Designing a minibinder against bacterial holo-[acyl-carrier-protein] synthase

The target is bacterial holo-[acyl-carrier-protein] synthase.

Target sequence: MVRGSGIDIVEIKKLDRAVKRWGDVFLKRVYTAKELAYSRSKRHPLQHLAARFAAKEAIFKALGNSPKLNFRDIEIINDVNGRPFCRIKNRKTSIALSLSHTDHYAVASAIL

Starting binder sequence: DDEERREREDRLSRYLIRYFLGREPIDRETLREMARSAGFPDVVRRARERGFDVEELFEALFRAILRRERQ

Folding the sequences together gives this model.
């Protein structure tokens, strides 16, 4: 049974603008070191960063928009087959994730 | 109490990040109240004195949060 769901979409151009404006201080406030390393290893890092932000927002919504969690408290990880899953600080909740992107947008869904 | 202040600062930080990513901003007076309760009344006061628009206030608040982290 579904106990919560969330969806989010991120415009990659706006993320690019924020990164250009604020640099590493912005990135380190939003992403874990693992998330930054993974995304930077890819051909199009901003697409992966945007997808991770969308995933964090989708998870936040699925949890009811009330959790006392920061963006960095929700870590998005890909397994060896590229399938996404998450780790959430001090929680063992199983969450089904799906992520996708184009050149312009990233989208994520989270089901609790 | 300090935990509550930290949570209010974290909530403010999340709204500011969302603003920079193109989400709808909250209204100006609500933002000012959030900022005051998060421990930035001096930023709010100076922004009013200087006639800052919403974008200038958002930038000033985010900058203030980043300075506090270095401590």
């Amino acid at each position: 049974m579904v106990r919560g769901s969330g969806i989010d979409i991120v415009e990659i151009k706006k993320l690019d603008r924020a990164v250009k404006r604020w640099g590493d201080v912005f990135l380190k406030r939003v992403y874990t070191a693992k998330e930054l390393a993974y995304s930077r290893s890819k051909r199009h890092p901003l697409q992966h960063l945007a997808a991770r932000f969308a995933a964090k927002e989708a998870i936040f919504k699925a949890l009811g928009n009330s959790p006392k969690l920061n963006f960095r408290d929700i870590e998005i990880i890909n397994d060896v087959n590229g399938r996404p899953f998450c780790r959430i600080k001090n929680r063992k909740t199983s969450i089904a994730l799906s992520l996708s992107h184009t050149d312009h947008y990233a989208v994520a869904s989270a089901i609790l | 109490d300090d935990e509550e202040r930290r949570e209010r600062e974290d909530r403010l930080s999340r709204y500011l990040i969302r603003y920079f990513l193109g989400r709808e901003p909250i209204d100006r007076e609500t933002l000012r109240e959030m900022a005051r309760s998060a421990g930035f009344p001096d930023v709010v006061r100076r922004a009013r004195e200087r006639g800052f628009d919403v974008e200038e206030l958002f930038e000033a608040l985010f900058r203030a949060i980043l300075r506090r982290e270095r401590q």

Every structure and binding outcome here is a computed prediction, and nothing has been measured.

In trial 1, E7D+F20M is predicted to be a neutral change. The shorter D7 still touches target K68 but loses the salt bridge. In the binder's first helix, F20 rests against target W22, whereas the flexible M20 also reaches target A18 and F26. Binder I17, L21 and F62 all lose F26, so gains and losses may cancel. The starting design remains the parent sequence.

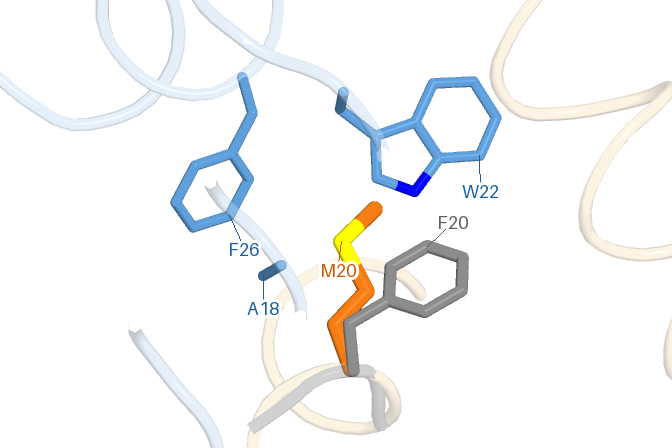
F20M beside target A18, W22 and F26, with the old side chain in gray, the new one in orange and target residues in blue. Dashes in these pictures mark polar contacts in a single prediction; the description keeps to bonds found in a majority of the models.

Trial 2 makes L66F in the binder's fourth helix: a worse binder, by prediction. L66 sits against target V25. The larger ring keeps that contact and adds target R29, while binder I17 loses R29, which suggests that the extra bulk disturbs nearby packing.

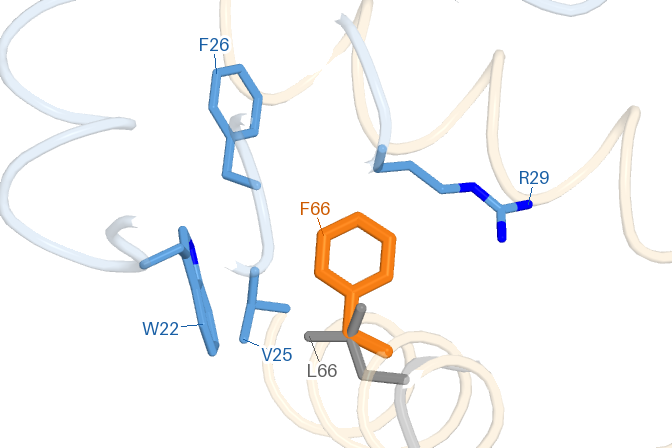
L66F with target W22, V25, F26 and R29.

With F20M alone in place in trial 3, predicted binding stays level. Methionine again spreads across target A18, W22 and F26, while binder L21 gives up F26. This hydrophobic patch seems to accept either a ring or a flexible chain, and the parent sequence is unchanged.

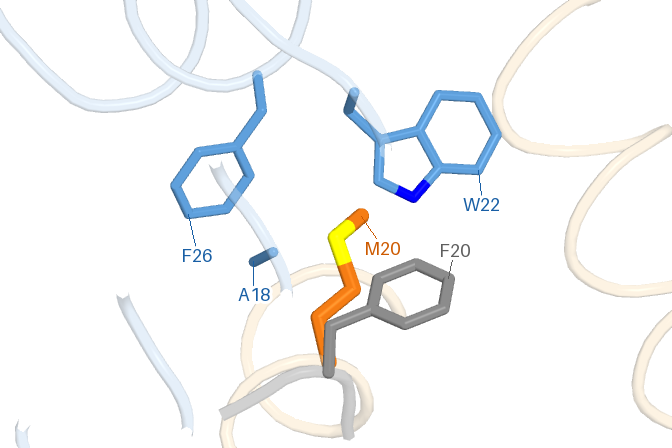
F20M with target A18, W22 and F26.

In trial 4, modelled binding after L21A+R63D is reduced. Binder L21 lies among target L15, F26 and F53, and alanine reaches only F53. D63 removes the binder's positive charge next to target R21 but also loses the contact with target W22. Either loss of packing could be responsible.

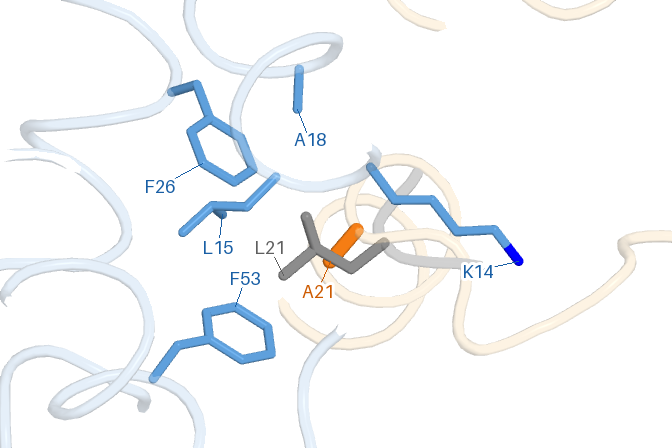
L21A with target K14, L15, A18, F26 and F53.

Predicted affinity for the L21Y+E69D variant, trial 5, goes down sharply. The binder can no longer be placed reliably on the target, so there are no new contacts to read. Tyrosine may be too large and polar for the hydrophobic site around binder position 21, but shortening E69, which pairs with target R29, could also matter.

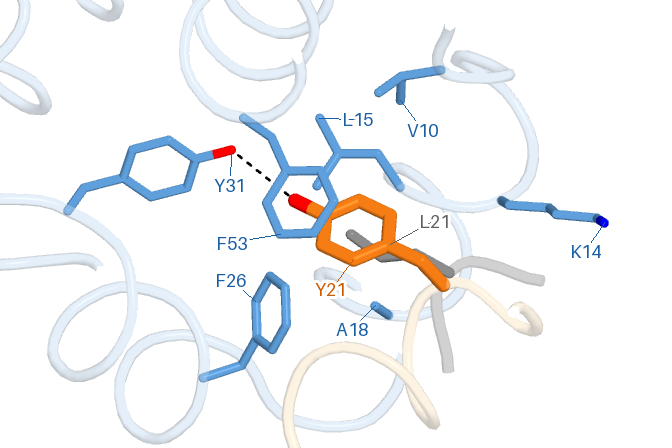
L21Y with target V10, K14, L15, A18, F26, Y31 and F53.

With G22D+R23E in trial 6, the binder is expected to bind the target far less avidly. Both mutations fall in the loop after the first helix. Binder R23 forms a salt bridge with target D8 and a hydrogen bond to the backbone of target I9. E23 loses both and puts a negative charge beside D8. D22 gains a salt bridge with target K14, but repulsion, or the loss of glycine's flexibility, plausibly outweighs it.

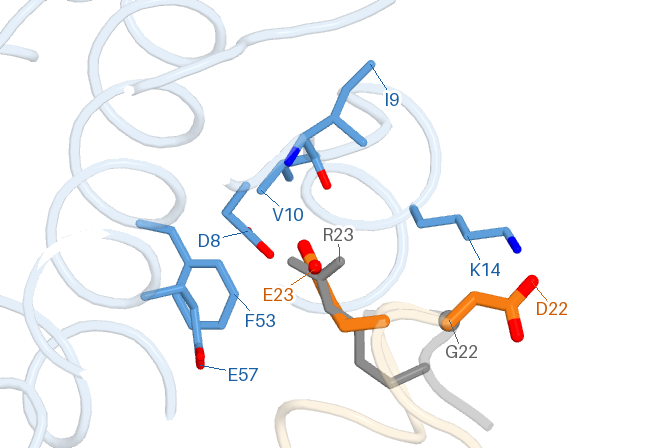
G22D and R23E with target D8, I9, V10, K14, F53 and E57.

In trial 7, E69D alone is modelled as a neutral change and is not kept. Aspartate preserves the salt bridge to target R29, though with less packing against it. This points to L21Y as the likelier cause of the drop in trial 5.

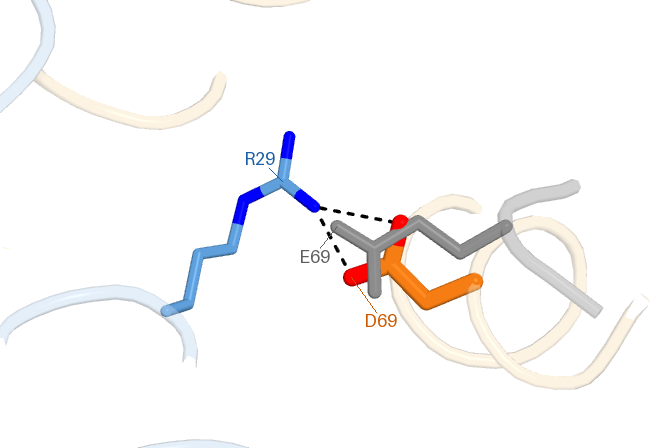
E69D with target R29.

Trial 8 makes E9V+E24Q: a better binder, by prediction. Neither binder position, one in the first helix and one in the following loop, holds a steady target contact before or after, so contacts do not explain the gain. Removing negative charge might act indirectly. This variant becomes the parent sequence.

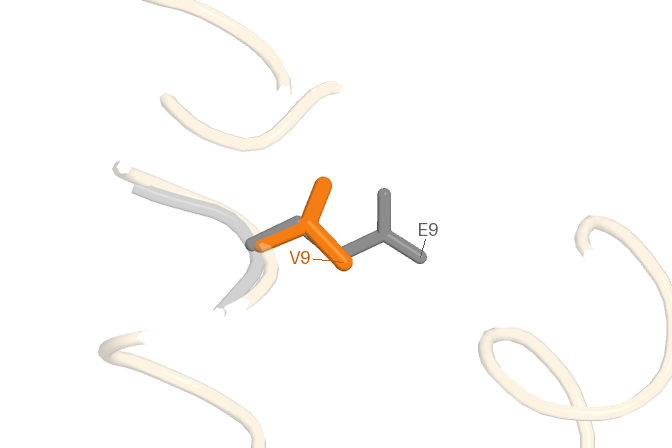
E9V, with no target residue close enough to be drawn.

With L21V+L66F in place in trial 9, predicted binding falls steeply. V21 keeps leucine's contacts with target L15, F26 and F53, and F66 extends from target V25 to W22 and F26. The first helix appears to shift, however, as binder R14 loses its hydrogen bond to target N70, I17 loses target R29 and R18 loses target F71.

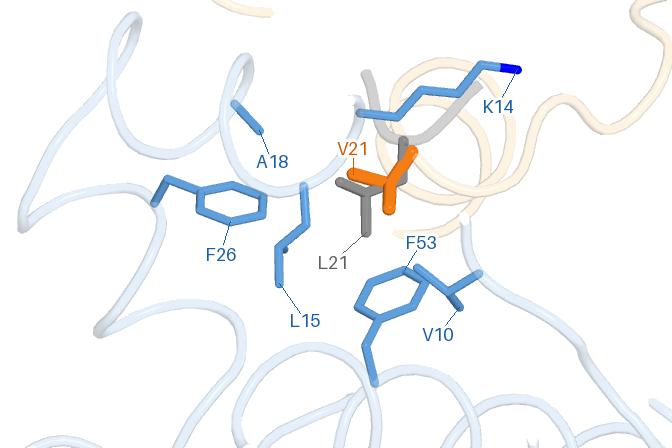
L21V from the double mutant, with target V10, K14, L15, A18, F26 and F53.

In trial 10, modelled binding after L21V alone is reduced. Valine touches the same target residues as leucine, yet binder R14 and I17 again lose N70 and R29, and binder F20 trades target W22 for A18. In this parent sequence, the shorter side chain may seat the helix less well. The milder drop suggests that L66F adds a cost in trial 9.

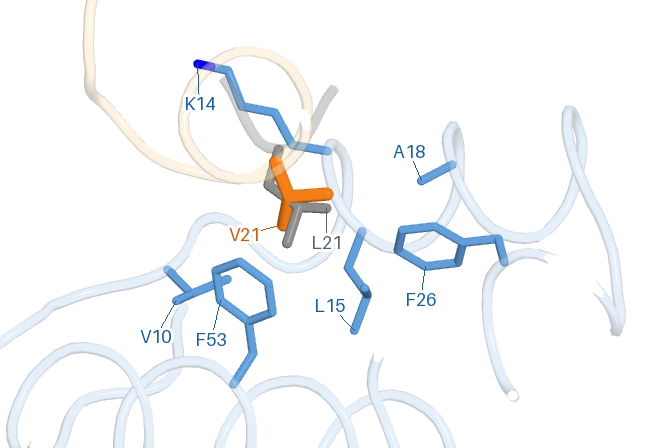
L21V with target V10, K14, L15, A18, F26 and F53.

Predicted affinity for the L21V+I65V variant, trial 11, goes down. Binder position 65 only grazes target R29 with either side chain. Binder R14 and I17 lose the same contacts as with L21V alone, so I65V offers no evident rescue.

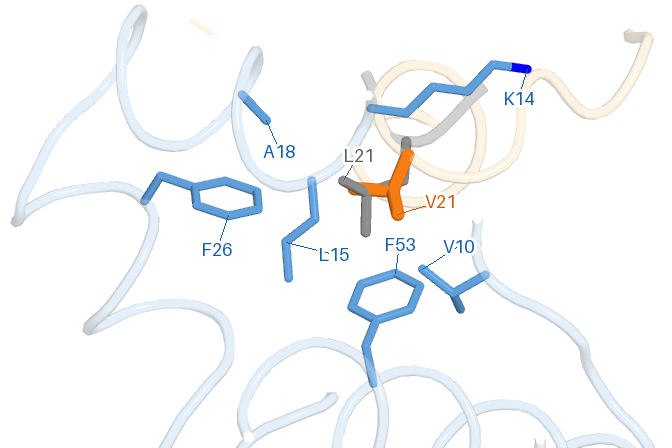
L21V from the variant with I65V, beside target V10, K14, L15, A18, F26 and F53.

With F20M+R23H in trial 12, the binder is expected to bind the target more avidly. M20 again covers target A18, W22 and F26. H23 replaces the salt bridge to target D8 with a hydrogen bond, keeps the bond to the I9 backbone, and lays its ring against target D8, V10, F53 and E57. F20M was neutral earlier, so histidine is a plausible contributor, but it is never tested alone. Both mutations enter the parent sequence.

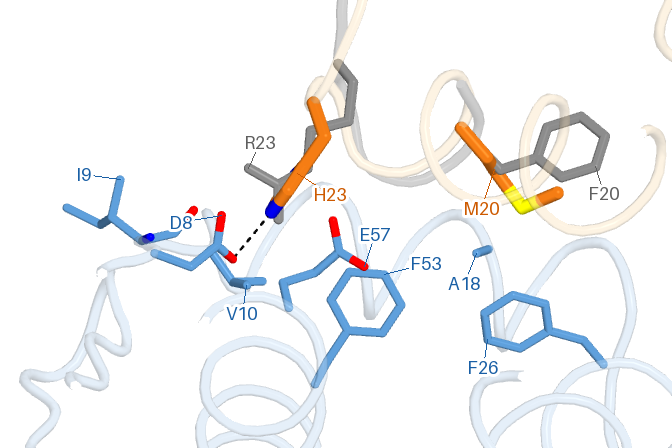
F20M and R23H with target D8, I9, V10, A18, F26, F53 and E57.

In trial 13, E7L+L21M is predicted to be a neutral change and is not kept. L7 touches target K68 as glutamate does. M21 retains target L15 and F53 and regains F26, which leucine no longer reaches in this parent sequence. Both sites seem to tolerate these nonpolar replacements.

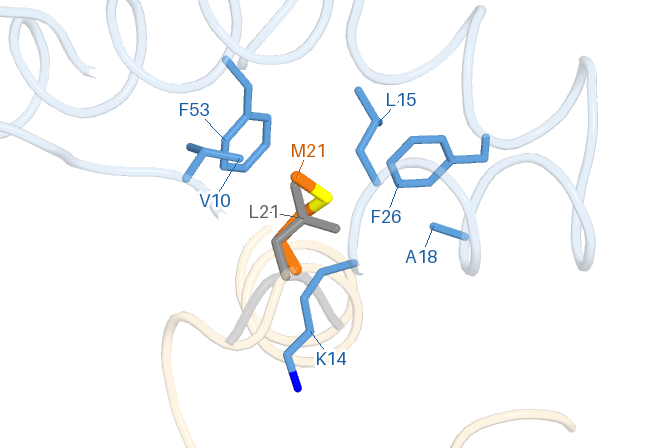
L21M with target V10, K14, L15, A18, F26 and F53.

Trial 14 makes S13R+R18I: a much worse binder, by prediction. Binder S13 hydrogen-bonds to target R29, whereas R13 brings a like charge beside it, despite gaining a bond to target N70. I18 loses arginine's salt bridge to target E57 and its contacts with target F60 and F71. Binder R14 turns from N70 toward E57, apparently without making up the loss. Either mutation could account for the drop.

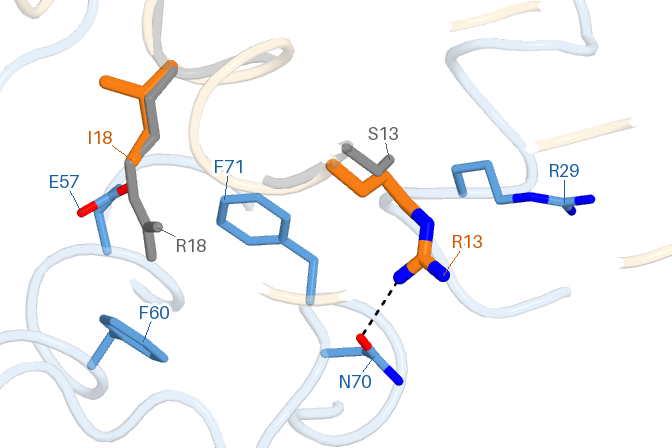
S13R and R18I with target R29, E57, F60, N70 and F71.

With F62L in place in trial 15, predicted binding falls. From the fourth helix, binder F62 spans target W22, F26 and R29, while leucine reaches only W22. The broad aromatic ring probably fills this surface better.

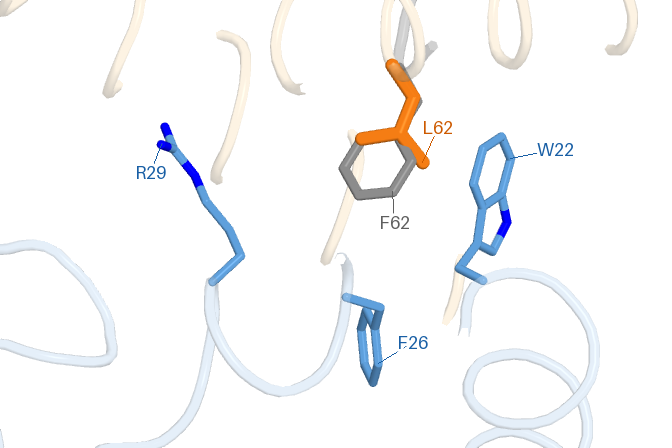
F62L with target W22, F26 and R29.

In trial 16, modelled binding after L21V is improved. V21 touches target F26 as well as L15 and F53, and the backbone of binder G22 gains a hydrogen bond to target K14. Binder H23 moves from target D8 and V10 to lie against I9. Since L21V was unfavorable in trial 10, its fit seems to depend on M20, H23 or both. It joins the parent sequence.

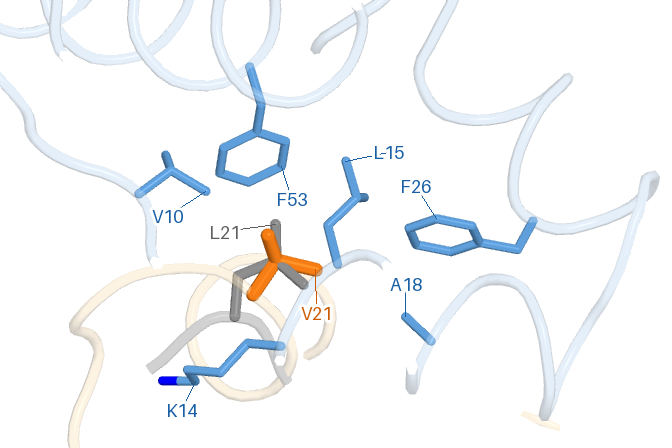
L21V in the M20 and H23 background, with target V10, K14, L15, A18, F26 and F53.

Predicted affinity for the E69D variant, trial 17, stays the same. The salt bridge to target R29 survives, and binder H23 regains its hydrogen bond to target D8. Either acid appears adequate, and the parent sequence keeps E69.

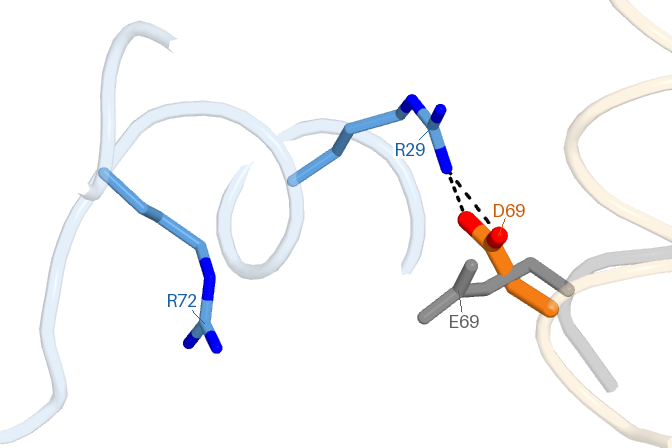
E69D with target R29 and R72.

With R14K+E69D in trial 18, the binder is expected to bind the target much as before. Binder K14 keeps target F71, adds F60 and L69, and swaps arginine's hydrogen bond to N70 for bonds to the backbone of target S66 and L69. D69 still pairs with target R29, while binder E7 and D10 lose target K68 and N70. The exchanges seem to balance, and neither mutation is kept.

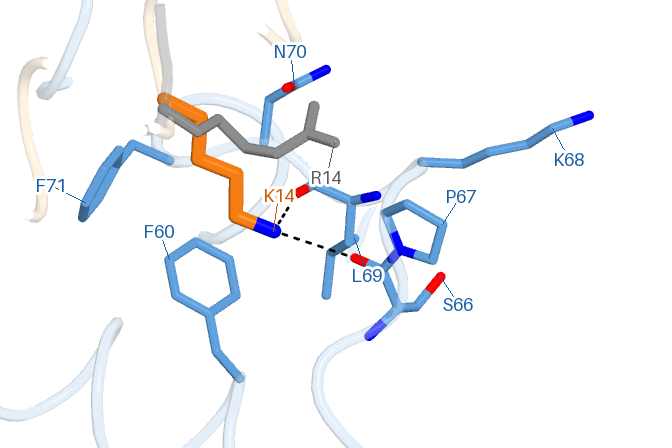
R14K with target F60, S66, P67, K68, L69, N70 and F71.

The best design is the trial 16 variant, carrying E9V+F20M+L21V+R23H+E24Q. It has a confidently modelled interface and is predicted to bind far better than the starting design.

Final binder sequence: DDEERRERVDRLSRYLIRYMVGHQPIDRETLREMARSAGFPDVVRRARERGFDVEELFEALFRAILRRERQ

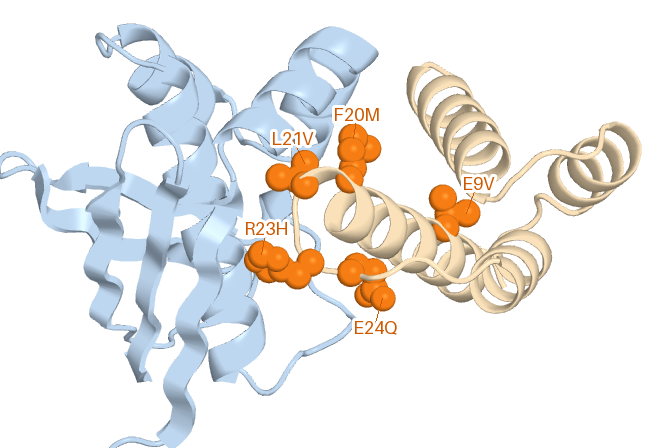
The final complex, with the target in pale blue, the binder in pale orange and side chains that differ from the start as orange spheres.

The predictions favor a hydrophobic center, with binder I17, M20, V21, F62 and L66 covering target L15, A18, W22, V25, F26, V30, F53 and F71. Position 62 does better with phenylalanine than leucine, and position 66 the reverse. Position 21 suits a medium-sized nonpolar side chain, with valine favored only once M20 and H23 are present. Variants with alanine or tyrosine there fare worse.

Around this center, the predictions favor complementary polar groups on the binder: S13 and an acid at 69 for target R29, arginine or lysine at 14 for the target loop around N70, R18 for target E57, and a flexible G22 followed by H23 near target D8 and I9. V9 and Q24 help as a pair, for reasons the contacts do not reveal. The changes to avoid, on the evidence of paired mutations, are those that put an acid beside target D8, put a base beside target R29, or remove the arginine facing target E57.